Biochemist: How does a binder cover a helical surface where greasy side chains sit among acids and arginines?

The target is a Corynebacterium SAV_6107 family HEPN domain-containing protein: MGVVVSASTRFQAGQGSAAGFLNRAQVLTREAVQARDHGRLDIALEYAYLASIKVAAAWVSCTVVAKRKRKPRSVFAQLAMVGGEATQWAQRIGAFSQLRCRSLSGLECQLTVEVLDELIELVAEFYNEVDRITVVSYPAAS

The starting minibinder has 64 residues: MSERERELERELEEAMREYRRAVRDERASAEEVDRIPFRIPALKYELNGKITPGEAARFLRLVA

Here is the predicted structure of the unmutated complex.
């Protein structure tokens, strides 16, 4: 069994592994694009935001932060604890949290196709960065 | 107004109240706050006739 490459591989792929989180994020991103294309911006926002949560969970799952007994419940707060570029990603995606709250509460929120496109593009960029990080850290063939 | 539309309105009002409570509760976890509102856009769009009940159900399965 070639999984000795990484201790985290023994946590089982089906129990919140980075690959599982990233697969979920990919599905959610496609759903966000489809909802946007059909003019359902509120639903697209929720899909894109949830996709970003799954990408963040994938990154955290590869770090010691995932193993801490006392950590914040927010995945973006956990991602910020990873440090470095992870903190900056948590801040960039977190900036859309206020937009989501306003949209859900029925307050004015400036939700447009352009803003939604910006979020979807940011989530896709975030996905690609985390996919590279997790492939390097946990290569399937190494 | 159909019974279905009245039910959707009640569910939307309840979901909005639940979300507003969760946001104000300093002890609520971020996961709890994030999970509560996923019904809101689906309910709004089904009530307005912009998605079918099947599409709303699919959305809810995907975000669960």
């Amino acid at each position: 069994m070639g999984v000795v490459v990484s201790a985290s591989t023994r946590f089982q792929a089906g129990q919140g592994s980075a690959a599982g989180f990233l697969n979920r994020a990919q599905v959610l991103t496609r759903e966000a694009v489809q909802a946007r294309d059909h003019g359902r911006l509120d639903i697209a926002l929720e899909y894109a935001y949830l996709a970003s949560i799954k990408v963040a969970a994938a990154w955290v799952s590869c770090t010691v932060v995932a193993k801490r007994k006392r950590k914040p419940r927010s995945v973006f707060a956990q991602l910020a604890m990873v440090g470095g570029e992870a903190t900056q990603w948590a801040q960039r995606i977190g900036a859309f949290s206020q937009l989501r709250c306003r949209s859900l509460s029925g307050l004015e929120c400036q939700l447009t196709v352009e803003v939604l496109d910006e979020l979807i593009e940011l989530v896709a960029e975030f996905y690609n960065e985390v996919d590279r990080i997790t492939v390097v850290s946990y290569p399937a063939a190494s | 107004m159909s019974e279905r539309e009245r039910e959707l309105e009640r569910e939307l009002e309840e979901a909005m109240r639940e979300y507003r409570r969760a946001v104000r509760d300093e002890r609520a976890s971020a996961e709890e706050v994030d999970r509560i509102p996923f019904r809101i856009p689906a309910l709004k769009y089904e009530l307005n006739g912009k998605i079918t009940p099947g599409e709303a159900a699919r959305f809810l399965r995907l975000v669960a």

Structural biologist: It has to bury hydrocarbon without stranding charges. All structures and binding outcomes here are computed, not measured.

Biochemist: Does proline in place of the binder's Asp34 strengthen binding?

Structural biologist: No, predicted binding stays about the same. Proline gives up a salt bridge and backbone hydrogen bond to target Arg100, so those look dispensable. Asp34 stays.

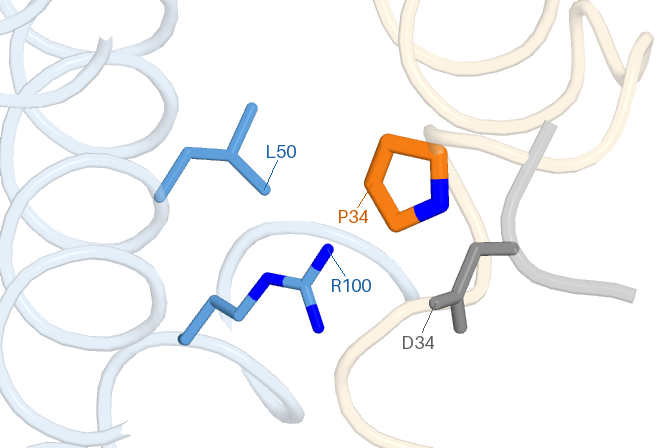
Proline (orange) in place of Asp34 (gray), with target Leu50 and Arg100 (blue). Dashes in these pictures mark polar contacts in a single prediction; the description keeps to bonds found in a majority of the models.

Biochemist: Would ordering tryptophan in place of Ala42 give me a better binder?

Structural biologist: No, a worse one is predicted. Alanine has no steady target contact, and the mutant cannot be placed reliably. Perhaps the indole lacks room.

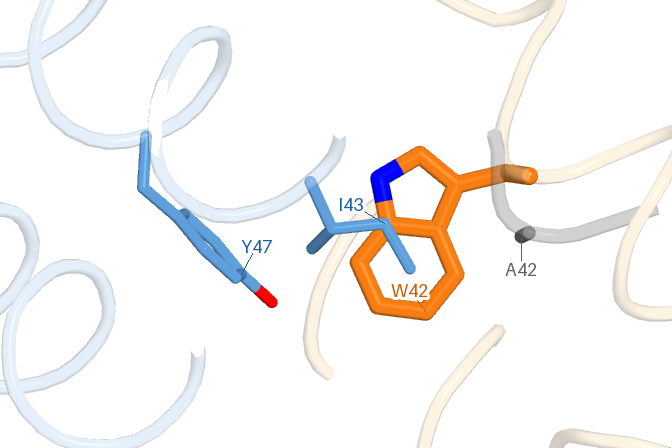
Tryptophan in place of Ala42, with target Ile43 and Tyr47.

Biochemist: Does leucine in place of Tyr45 compromise binding?

Structural biologist: No, it's a large predicted improvement, and becomes the current lead. Tyrosine lies against target Arg40, Asp42 and Ile43; leucine keeps the last two and reaches Leu104. The binder shifts, bringing its Phe38 against target Ile53 and its Lys50 against Asp42, while its first helix loses contacts. Removing the ring may let it settle better.

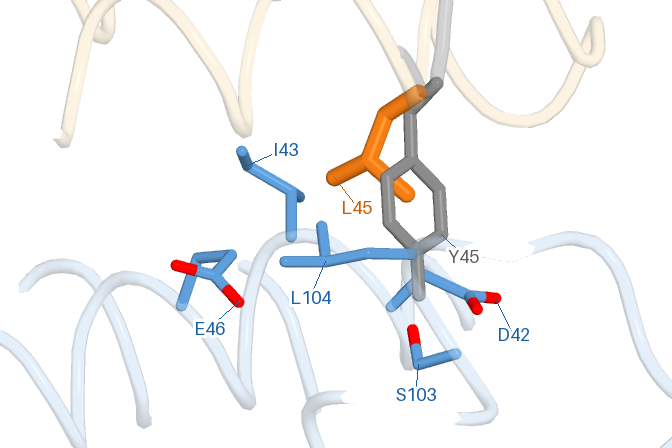
Leucine in place of Tyr45, with target Asp42, Ile43 and Leu104.

Biochemist: Assess whether arginine in place of Glu55 damages binding.

Structural biologist: It does; predicted binding suffers badly. Glutamate forms a salt bridge with target Arg40, and the mutant finds no convincing fit, plausibly because two positive charges now meet.

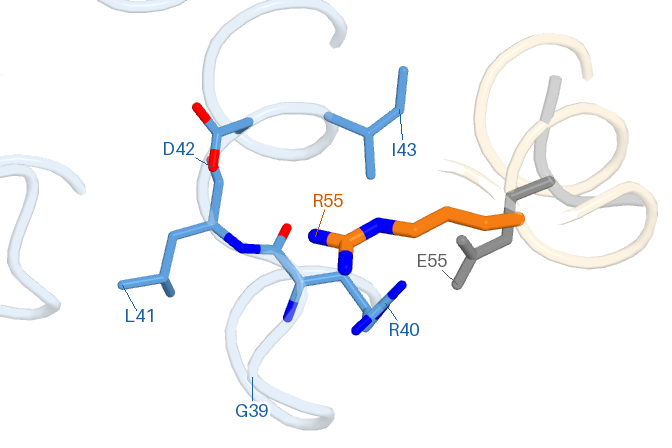
Arginine in place of Glu55, overlaid on the earlier pose, with target Arg40, Asp42 and Ile43.

Biochemist: Quick question: does glutamate in place of Lys50 make it bind better?

Structural biologist: No, it's predicted to bind far worse. Lysine touches target Asp42 and has a backbone hydrogen bond with Arg40, whereas glutamate only grazes Arg40. Repulsion from Asp42 may contribute.

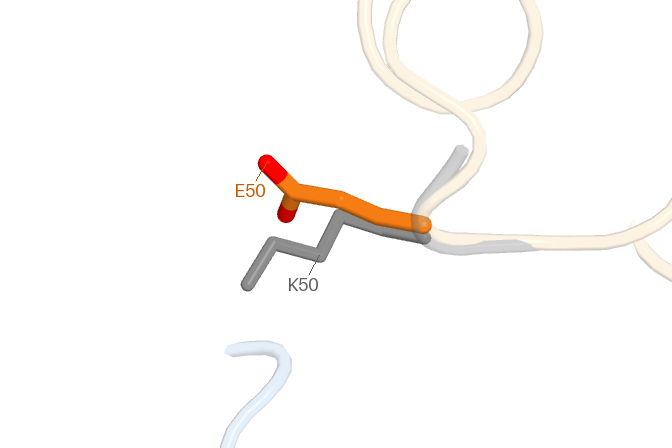
Glutamate in place of Lys50, with no target residue close enough to draw.

Biochemist: Does leucine in place of Ile51 strengthen binding?

Structural biologist: No, modelled binding gets weaker. Both isomers rest on target Ile43, but binder Phe38 loses target Ile53. Branching in this loop may affect how the binder sits.

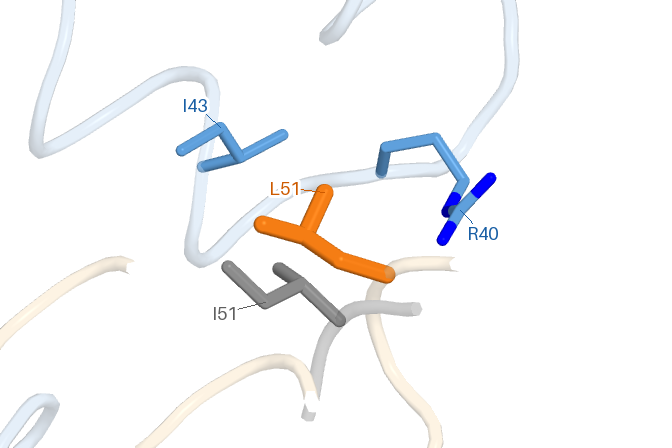
Leucine in place of Ile51, with target Arg40 and Ile43.

Biochemist: Would arginine in place of Phe59 be a better binder to order?

Structural biologist: No, a far worse one, by prediction. The ring nestles among target Ile43, Glu46, Tyr47 and Leu50; with arginine, no dependable pose emerges. This largely nonpolar patch probably resists burying a charge.

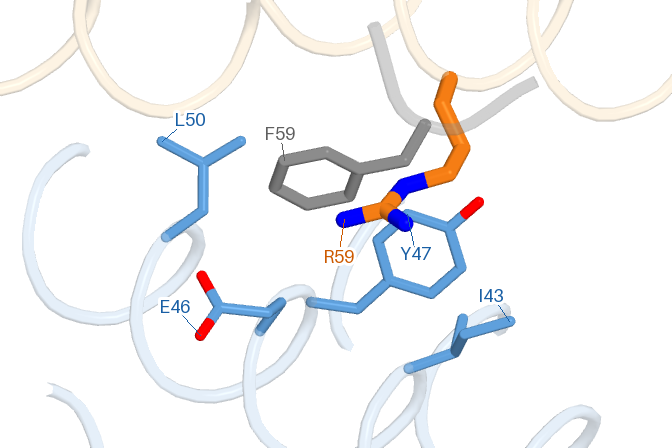
Arginine in place of Phe59, with target Ile43, Glu46, Tyr47 and Leu50.

Biochemist: Does leucine in place of Lys50 compromise the current lead?

Structural biologist: Yes, it severely compromises predicted binding, and the binder's placement becomes uncertain. Since a neutral replacement also fails, lysine's positive charge near target Asp42 seems useful.

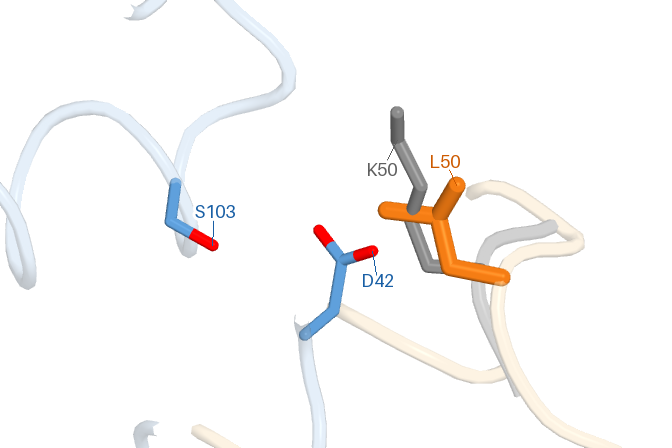
Leucine in place of Lys50, with target Asp42 and Ser103.

Biochemist: Assess whether lysine in place of Glu55 damages binding.

Structural biologist: It does; computed binding suffers greatly, with no trustworthy arrangement. Like arginine, lysine removes the acidic partner of target Arg40 and probably adds repulsion.

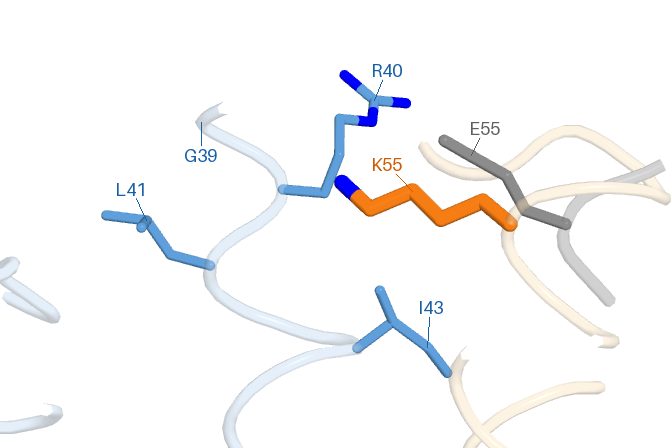
Lysine in place of Glu55, overlaid on the earlier pose, with target Arg40 and Ile43.

Biochemist: Does valine in place of Pro41 make it bind better?

Structural biologist: Yes, predicted binding goes up, making this the current lead. Both residues touch target Glu46 and Leu104, but valine restores a backbone NH, which may steady the second helix. Binder Lys44 gains a hydrogen bond to the Leu104 backbone, while Lys50 trades its earlier contacts for a salt bridge with target Asp42.

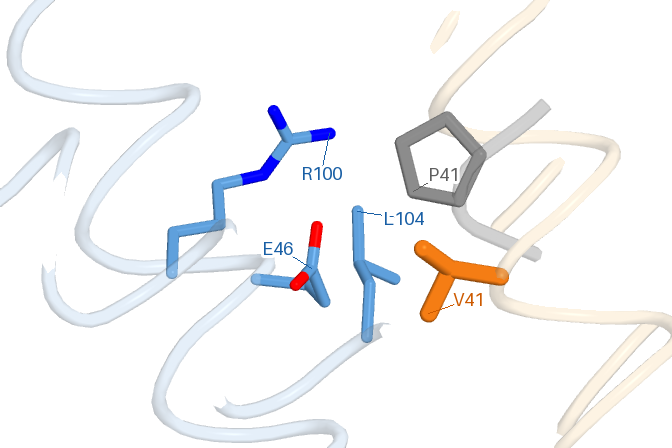
Valine in place of Pro41, with target Glu46, Arg100 and Leu104.

Biochemist: Does histidine in place of Lys50 strengthen binding?

Structural biologist: No, predicted binding gets weaker. The salt bridge to target Asp42 becomes a hydrogen bond. Histidine is mostly neutral, again suggesting that charge matters here.

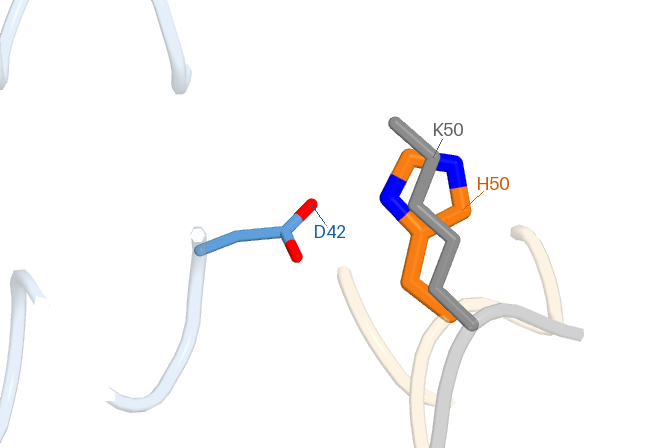
Histidine in place of Lys50, with target Asp42.

Biochemist: Would ordering isoleucine in place of Val33 give me a better binder?

Structural biologist: No, an equivalent one is expected. Either leans on target Arg73, and the extra carbon brings no evident benefit. Val33 stays.

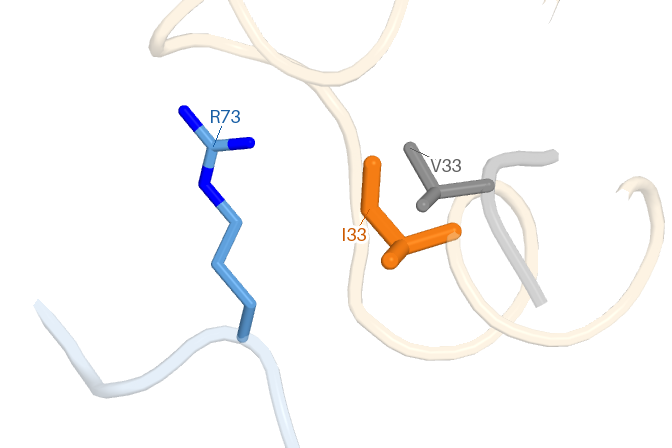
Isoleucine in place of Val33, with target Arg73.

Biochemist: Does glutamate in place of Pro37 compromise binding?

Structural biologist: No, it's a large predicted improvement, and becomes the current lead. Both residues only brush target Arg100, so direct contacts don't explain it. Replacing proline may regularize the helix. Elsewhere, binder Leu45 regains target Leu104, lost with the valine edit, and Lys50 recovers its backbone hydrogen bond with target Arg40.

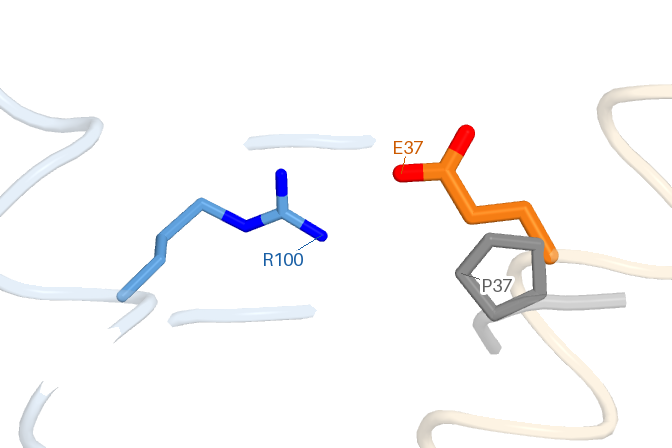
Glutamate in place of Pro37, with target Arg100.

Biochemist: Assess whether isoleucine in place of the binder's Leu45 damages binding.

Structural biologist: It does; modelled binding suffers heavily. Leucine contacts target Asp42, Ile43 and Leu104, while isoleucine merely skims Tyr47 in a different pose. Branching next to the backbone may fit poorly here.

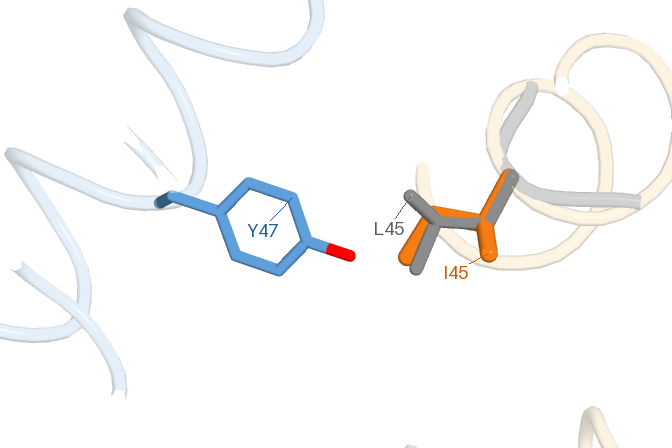
Isoleucine in place of Leu45, with target Tyr47.

Biochemist: Quickly, does lysine in place of that Leu45 make it bind better?

Structural biologist: No, predicted binding stays about the same. Lysine forms salt bridges with target Asp42 and Glu46, apparently compensating for leucine's nonpolar contacts. Leucine stays.

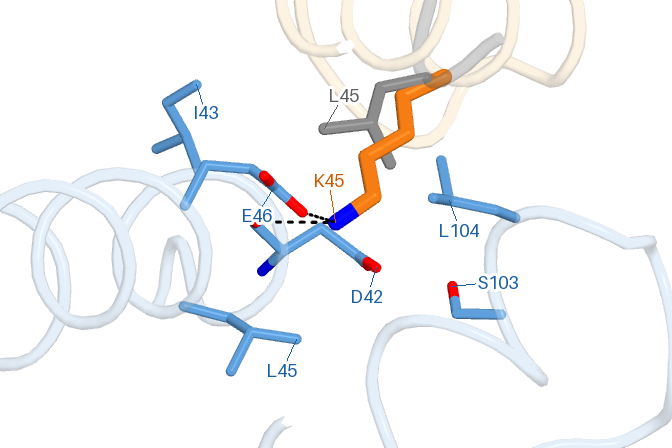
Lysine in place of binder Leu45, with target Asp42, Ile43, Glu46 and Leu104.

Biochemist: Does alanine in place of Leu62 strengthen binding?

Structural biologist: No, computed binding is about level. Leucine covers target Leu28, Glu31 and Tyr47, while alanine scarcely reaches the surface, so that packing seems expendable. Leu62 stays.

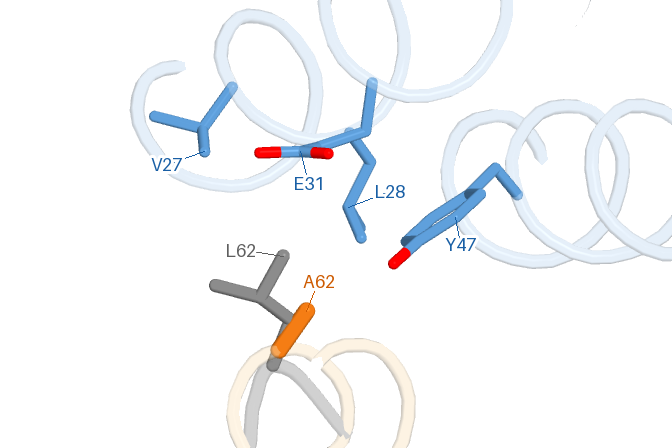
Alanine in place of Leu62, with target Val27, Leu28, Glu31 and Tyr47.

Biochemist: Which design comes out best?

Structural biologist: The one carrying Glu37, Val41 and Leu45, predicted to bind far better than the start, with a confidently modelled interface: MSERERELERELEEAMREYRRAVRDERASAEEVDRIEFRIVALKLELNGKITPGEAARFLRLVA

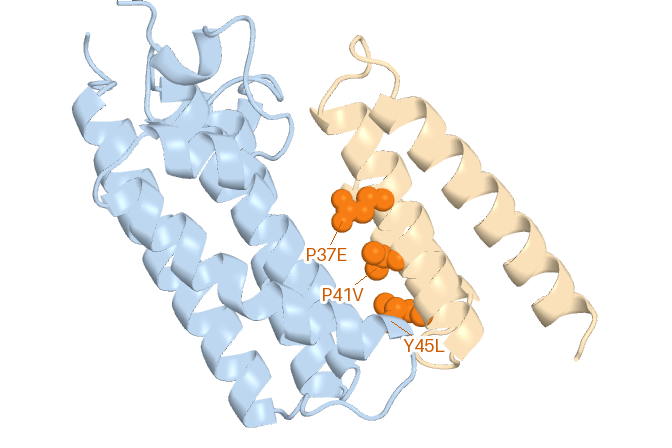
The final complex, target pale blue and binder pale orange, with Glu37, Val41 and Leu45 as orange spheres.

Biochemist: So what does this target want from a binder?

Structural biologist: The predictions favor a nonpolar center bordered by matched charges. Binder Phe59 and Ile51 cover target Ile43, and Phe38, never varied, lies on target Leu50 and Ile53. At the border, they favor Glu55 facing target Arg40 and Lys50 beside target Asp42. Binder position 45 takes leucine for packing or lysine for salt bridges, in preference to tyrosine or isoleucine. Along that helix, Glu37 and Val41 are favored over prolines.

They argue against tryptophan at binder position 42, leucine at 51, arginine at 59, a positive charge at 55, and losing the positive charge at 50.